Q: What chemical problem does this site on archaeal NusA, a probable transcription termination protein, pose?

A: It mixes aromatic and aliphatic side chains with charges of both signs, so a binder must cover greasy patches while accommodating their polar neighbours. All structures and binding outcomes here are computed, not measured.

Q: The target sequence is: MATATYDTEMIRTLSMFESLTDVEARDCMMKEDEAYFIVPEGKAGMAIGKGGKVVKKVQNQLGKNVKIFEYKDNLGAFVNNLVSVDIRSLDIQDTEDGKTVEINVSNDNKGQLVGRDGENIDSIRDILKRTHNVNEVTVK

The starting minibinder is: MKKMSKKAKKVEEIKEAVEKVLLDLINKLQEEAIKNGNNEILRKAIKILRKIFVAVLDAFDELIEELSQ

This is the structural model for those sequences.
Amino acid sequence: MATATYDTEMIRTLSMFESLTDVEARDCMMKEDEAYFIVPEGKAGMAIGKGGKVVKKVQNQLGKNVKIFEYKDNLGAFVNNLVSVDIRSLDIQDTEDGKTVEINVSNDNKGQLVGRDGENIDSIRDILKRTHNVNEVTVK
Amino acid sequence: MKKMSKKAKKVEEIKEAVEKVLLDLINKLQEEAIKNGNNEILRKAIKILRKIFVAVLDAFDELIEELSQ
Repeated sequence: MATATYDTEMIRTLSMFESLTDVEARDCMMKEDEAYFIVPEGKAGMAIGKGGKVVKKVQNQLGKNVKIFEYKDNLGAFVNNLVSVDIRSLDIQDTEDGKTVEINVSNDNKGQLVGRDGENIDSIRDILKRTHNVNEVTVK
Repeated sequence: MKKMSKKAKKVEEIKEAVEKVLLDLINKLQEEAIKNGNNEILRKAIKILRKIFVAVLDAFDELIEELSQ
């Protein structure tokens, strides 16, 4: 069962990010070689800092590459922001309890979007649940 | 490596119980915030609770360290 819940590591990571950058991240996802941080719209520059000096502090602390994404209130724009592959089409539907998102990509891009053992798409699911109350994300 | 005292182990058990309660509270508020969209008050409450969570766990870790000599 997919849940969009905080755990202790996530909370400590968000606290560390704010301490180093003075930007309150809305969310983070820790991957094997990368960490994603979702920051308020307009705050990515502050989190990165001149010449990447500020975000390098976060990278050094985590031992991982860091990517900064700005939150977007428009769900479609935010999905396009989060997904690194070309999207053929995006279908967003309202449900009684939230939203569903269907991401249509080429067969060549499905593997990259889903990631090893579904790690990447599961990260996207967790983020979208917390940011836009998306209960289901499917890839076609 | 210092031997963990009986008191330090007890405090660690209390820390784990407190951690679980605070996480449950934070996550319940997160669910309400998600259902209510970008509710500003709920988001602020969650931010405050996350800061309290870290501070509380750090305080327990310091106490456990002191009790372990």

Is it true that the binder swaps Gln30Val, Arg43Met and Lys47Leu together leave binding unaffected?

A: No, predicted binding rises, and this design becomes the parent, the best so far and the base for further swaps. Arg43 sits near the target's like-charged Arg26, whereas neutral Met43 rests against it. Leu47 still touches target Glu24 but gives up the salt bridge, and Val30 keeps contact with target Tyr6. Relieved repulsion may help, though no swap is isolated.

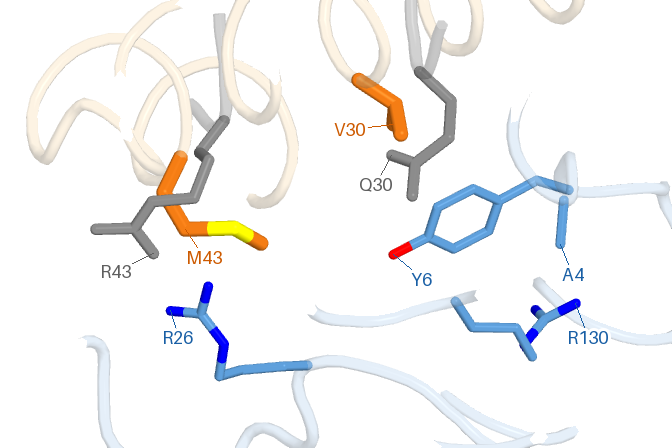
Gln30Val and Arg43Met near target Tyr6 and Arg26, with old side chains gray, new ones orange and target residues blue. Dashes in these pictures mark polar contacts in a single prediction; the text goes by what most predictions agree on, which may be fewer bonds.

Q: How do Asn27Trp, Asn38His and Ile46Val look for binding?

A: Poor; modelled binding deteriorates sharply, so the parent stays. Trp27 lacks asparagine's hydrogen bond to the target's Tyr6 backbone, and Val46 loses a light touch on that tyrosine. In the binder's loop, His38 trades a hydrogen bond to target Tyr71 for one to Arg26. Weakened contact around Tyr6 is a plausible cause.

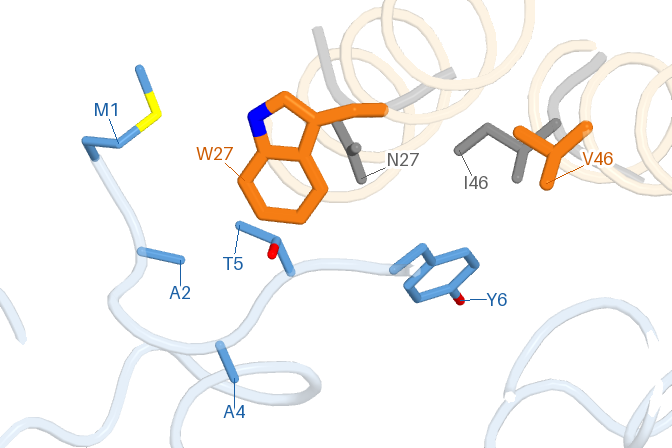
Asn27Trp and Ile46Val near target Ala4, Thr5 and Tyr6.

Q: Would the Leu23Lys variant bind weaker than the parent, or stronger?

A: Weaker, by prediction, and it is dropped. Lysine, in the first helix, touches target Asp7 as leucine does, but forms no salt bridge. Meanwhile binder Ile26 loses contact with target Tyr6, and binder Arg50 loses hydrogen bonds to target Tyr6 and Arg26. Leucine may help hold these neighbours in place.

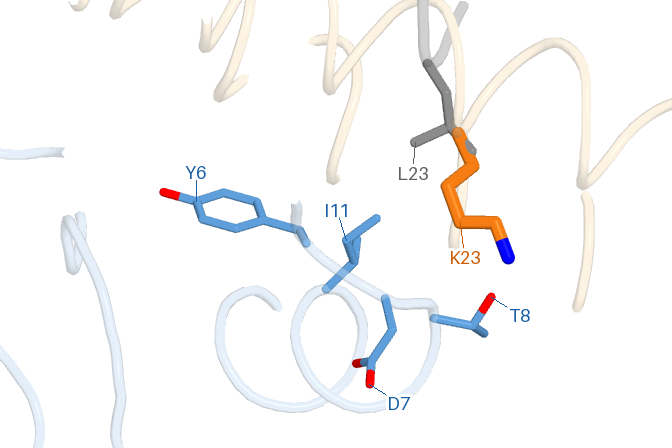
Leu23Lys near target Tyr6, Asp7 and Thr8.

Q: Is it true that Glu19Asp makes no difference?

A: No, computed binding drops, and Glu19 stays. Both acids hydrogen-bond to target Thr8, but with the shorter one, binder Lys15 lies near the target's like-charged Arg12. Perhaps the reduced reach shifts the first helix unfavourably.

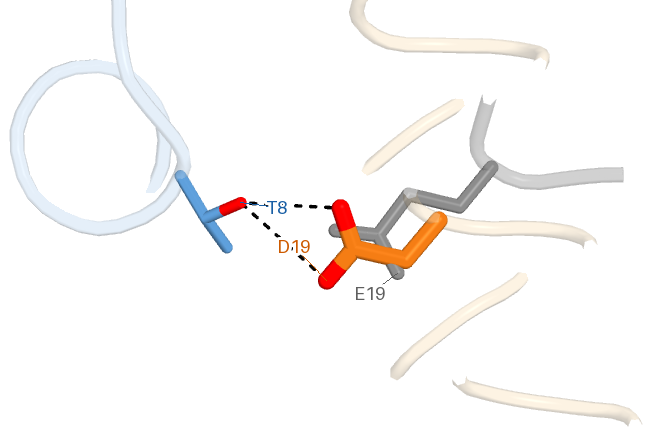
Glu19Asp beside target Thr8.

Q: What about Ile26Phe, Asn27Tyr and Ile46Trp?

A: Predicted binding deteriorates badly, so the parent stands. All three original residues touch target Tyr6, and the variant cannot be placed reliably on the target. Three large rings may overcrowd that spot, but there are no dependable new contacts to show it.

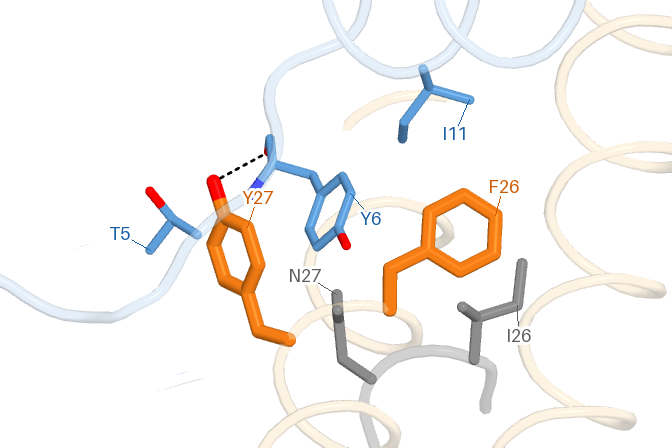
Ile26Phe and Asn27Tyr near target Thr5, Tyr6 and Ile11.

Q: Would Val30His bind weaker or stronger?

A: Stronger, the prediction says, making this the new parent. Valine touches only target Tyr6. Histidine keeps that contact, reaches target Ala4 and hydrogen-bonds to its backbone. A ring with polar nitrogens seems well suited to a loop that offers both a tyrosine and exposed backbone.

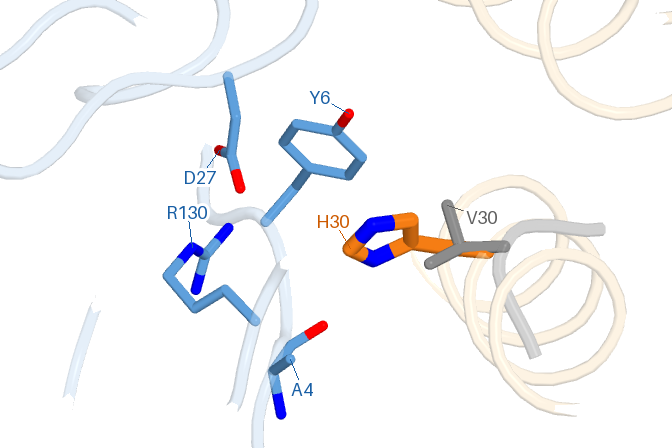
Val30His near target Ala4 and Tyr6.

Q: Does Leu23Arg leave binding unaffected?

A: No, modelled binding falls steeply, and Leu23 is kept. Arginine still touches target Asp7 and adds a hydrogen bond to Thr8, but binder Ile46 loses contact with target Tyr6. As with lysine, a long cation here appears to unsettle the fit around the tyrosine, despite the nearby acid.

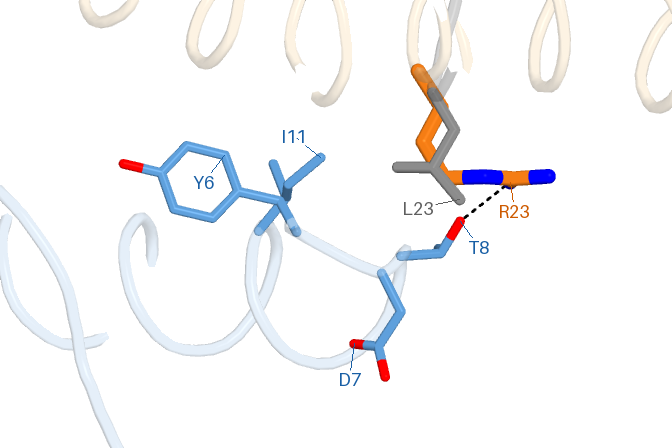
Leu23Arg near target Tyr6, Asp7 and Thr8.

Q: How do Arg50Ala, Lys51Met and Phe53Trp look?

A: Poor; predicted binding is far weaker, no trustworthy arrangement emerges, and the parent stays. In its second helix, Arg50 lies against target Tyr6, Ile11 and Leu14 and hydrogen-bonds to Tyr6 and the backbone of Ala25 and Arg26. Lys51 pairs with target Glu18 and Glu24, while Phe53 covers target Thr8 and Ile11. Removing those polar links while enlarging the ring probably costs too much, though each swap's share is unknown.

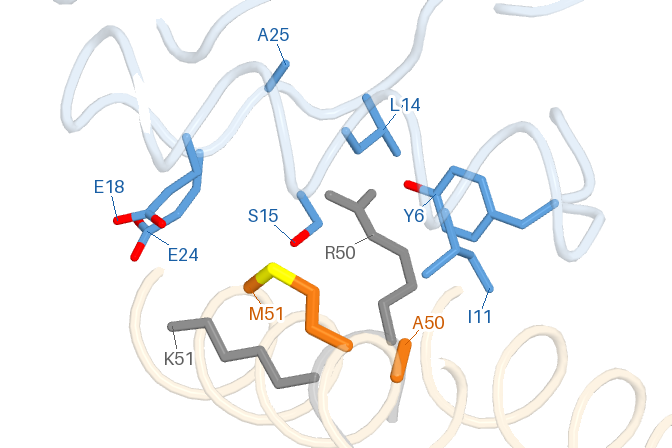
Arg50Ala and Lys51Met near target Tyr6, Leu14, Glu18 and Glu24.

Q: Would Leu23Ala, His30Ser and Leu57Arg bind weaker or stronger?

A: Much weaker, by prediction, so none is kept. The variant's placement is too uncertain to read contacts from. Alanine and serine shrink the side chains meeting target Asp7, Ala4 and Tyr6, while arginine replaces a leucine that grazes target Arg12. Lost surface and charge repulsion could both contribute.

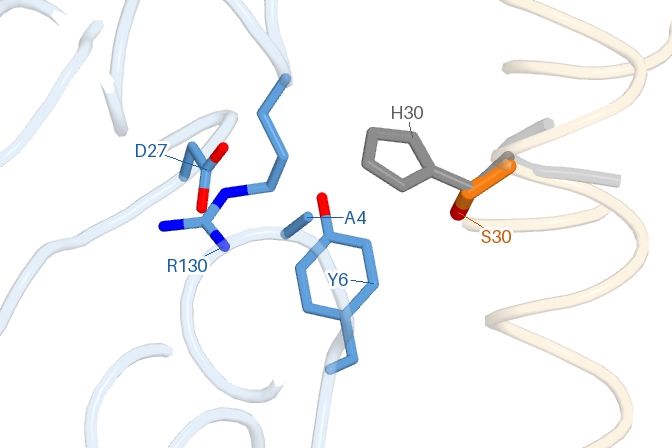
His30Ser near target Ala4 and Tyr6.

Q: Is it true that Glu19Asp, Ile46Asp and Phe53Leu leave binding unaffected?

A: No, computed binding drops greatly, and the parent remains. Asp19 keeps its hydrogen bond to target Thr8, but Asp46 only brushes target Tyr6, and Leu53 retains target Ile11 while losing Thr8. Binder His30 also loses its backbone hydrogen bond. Putting a charge where isoleucine meets an aromatic ring is likely costly, though Glu19Asp is already unfavourable alone.

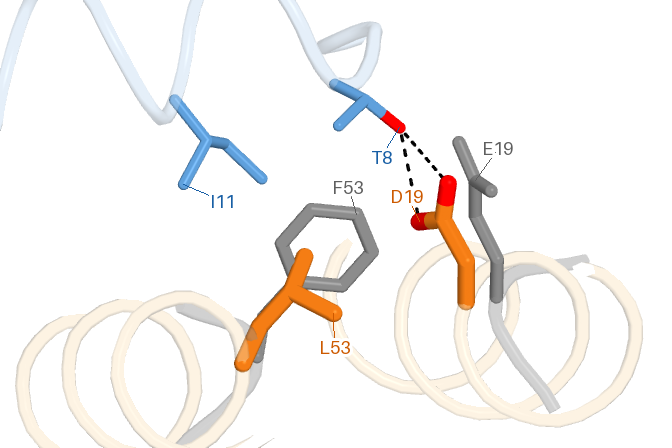
Phe53Leu and Glu19Asp near target Thr8 and Ile11.

Q: How do Ala33Met, Ile34Leu and Asn36Ser look?

A: Promising; predicted binding improves, and this becomes the parent. Positions 33 and 36, late in the first helix, have no lasting target contact before or after. Ile34 rests on target Arg130 and Asn133, whereas Leu34 skims Ala4 and the stretch from Lys129 to Asn133. These contacts do not explain the gain.

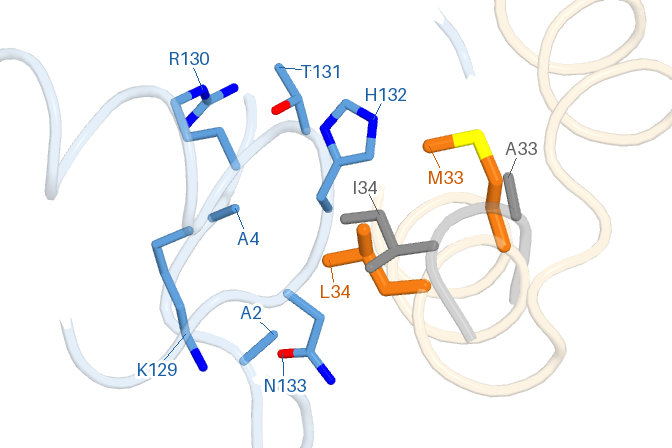
Ile34Leu and Ala33Met with target Ala4 and Lys129 through Asn133.

Q: Would Met4Leu, Ser5Asn and Lys6Pro bind weaker or stronger?

A: Probably neither; the prediction is roughly equal, and the parent stays. Old and new residues alike sit at the binder's N-terminal end without engaging the target.

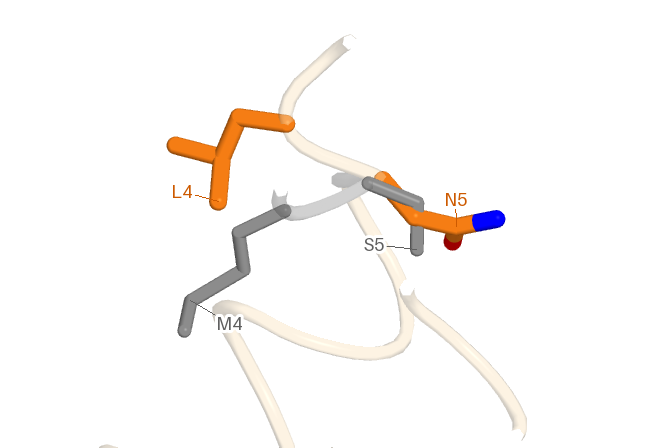
Met4Leu and Ser5Asn, with the old binder laid onto the new pose and no target residue close enough to draw.

Q: Does Asn27Phe leave binding unaffected?

A: No, modelled binding falls a long way, so Asn27 stays. Asparagine nestles against target Thr5 and Tyr6 and hydrogen-bonds to the Tyr6 backbone. Phenylalanine cannot make that bond and merely grazes target Ala4 and Tyr6. Binder His30 loses target Ala4 too, and binder Ile46 loses Tyr6. This lone swap suggests a need for a compact polar group, consistent with the tryptophan and tyrosine designs.

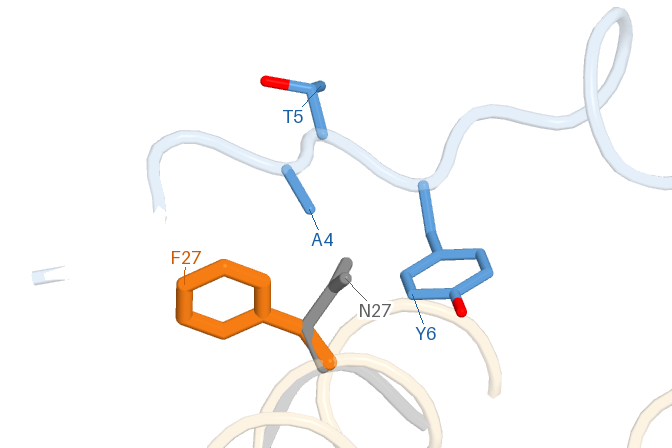
Asn27Phe near target Ala4, Thr5 and Tyr6.

Q: How about Glu19Leu, Leu23Thr and His30Ile?

A: Predicted binding deteriorates severely, and all three are discarded. Leu19 loses target Thr8, Thr23 makes only glancing contacts, and Ile30 keeps target Tyr6 but not Ala4. Binder Asp58 also loses its salt bridge to target Arg12. Nonpolar side chains at 19 and 30 cannot replace the hydrogen bonds, which may explain part of the drop.

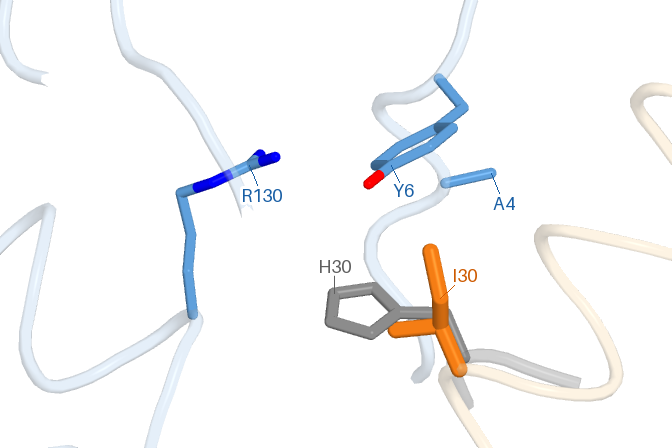
His30Ile near target Ala4 and Tyr6.

Q: Would Leu57Met bind weaker or stronger?

A: Roughly equally, by prediction, so Leu57 stays. Leucine brushes target Thr8 and Arg12, and methionine only Arg12. This peripheral position seems to accept either nonpolar side chain.

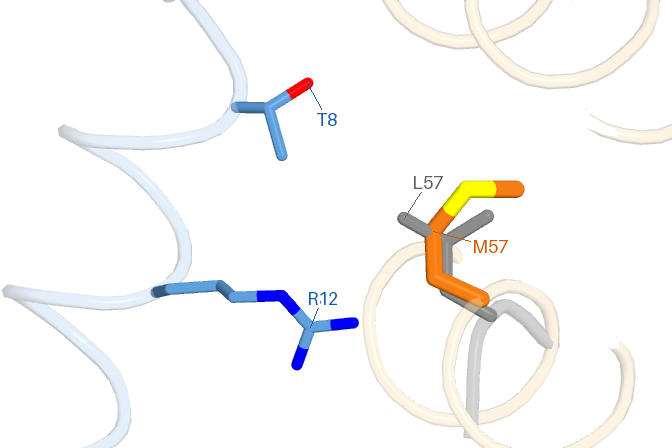
Leu57Met near target Thr8 and Arg12.

Q: Is it true that Asn39Ser leaves binding unaffected?

A: Yes, essentially unaffected in the prediction, and the parent stands. Neither residue, at the start of the second helix, makes a persistent target contact.

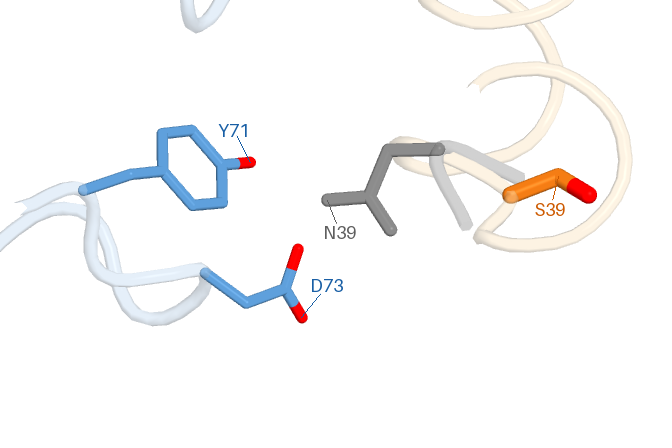
Asn39Ser with target Tyr71 and Asp73.

Q: Which design is best overall?

A: The one carrying Gln30His, Ala33Met, Ile34Leu, Asn36Ser, Arg43Met and Lys47Leu. It is predicted to bind far better than the start, with a confidently modelled interface.

Its sequence is: MKKMSKKAKKVEEIKEAVEKVLLDLINKLHEEMLKSGNNEILMKAILILRKIFVAVLDAFDELIEELSQ

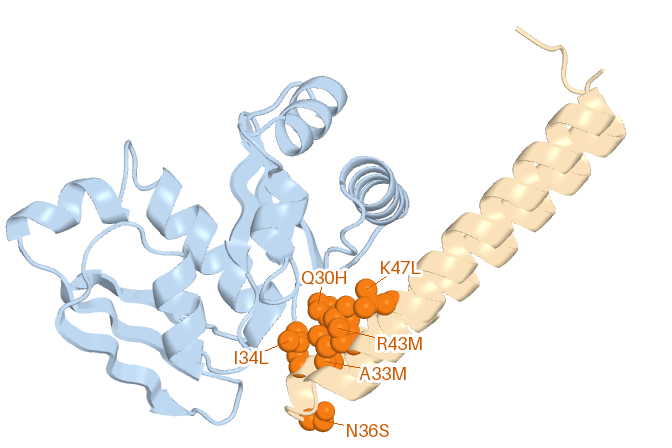
The whole final complex, with the target pale blue, the binder pale orange and side chains that differ from the start as orange spheres.

Q: What does this target want from a binder?

A: The predictions favor a close fit around the target's Tyr6 loop: aliphatic side chains at binder positions 23, 26 and 46, with Asn27 and His30 hydrogen-bonding to target backbone. Glutamate at 19 suits target Thr8 better than aspartate. Single swaps support the choices at 19, 23, 27 and 30.

The rest is inferred from contacts and combined swaps. Binder Arg50 joins a nonpolar patch to backbone hydrogen bonds, and Phe53 covers target Thr8 and Ile11. Binder Lys51 pairs with target Glu18 and Glu24, binder Asp58 and Asp61 with target Arg12, and binder Glu40 with target Arg26, beside neutral Met43.

The predictions disfavor long cations at 23 and aromatic rings at 27 and, less certainly, positive charge at 43, an acid at 46, added bulk around target Tyr6, and stripping the charges from 50 and 51.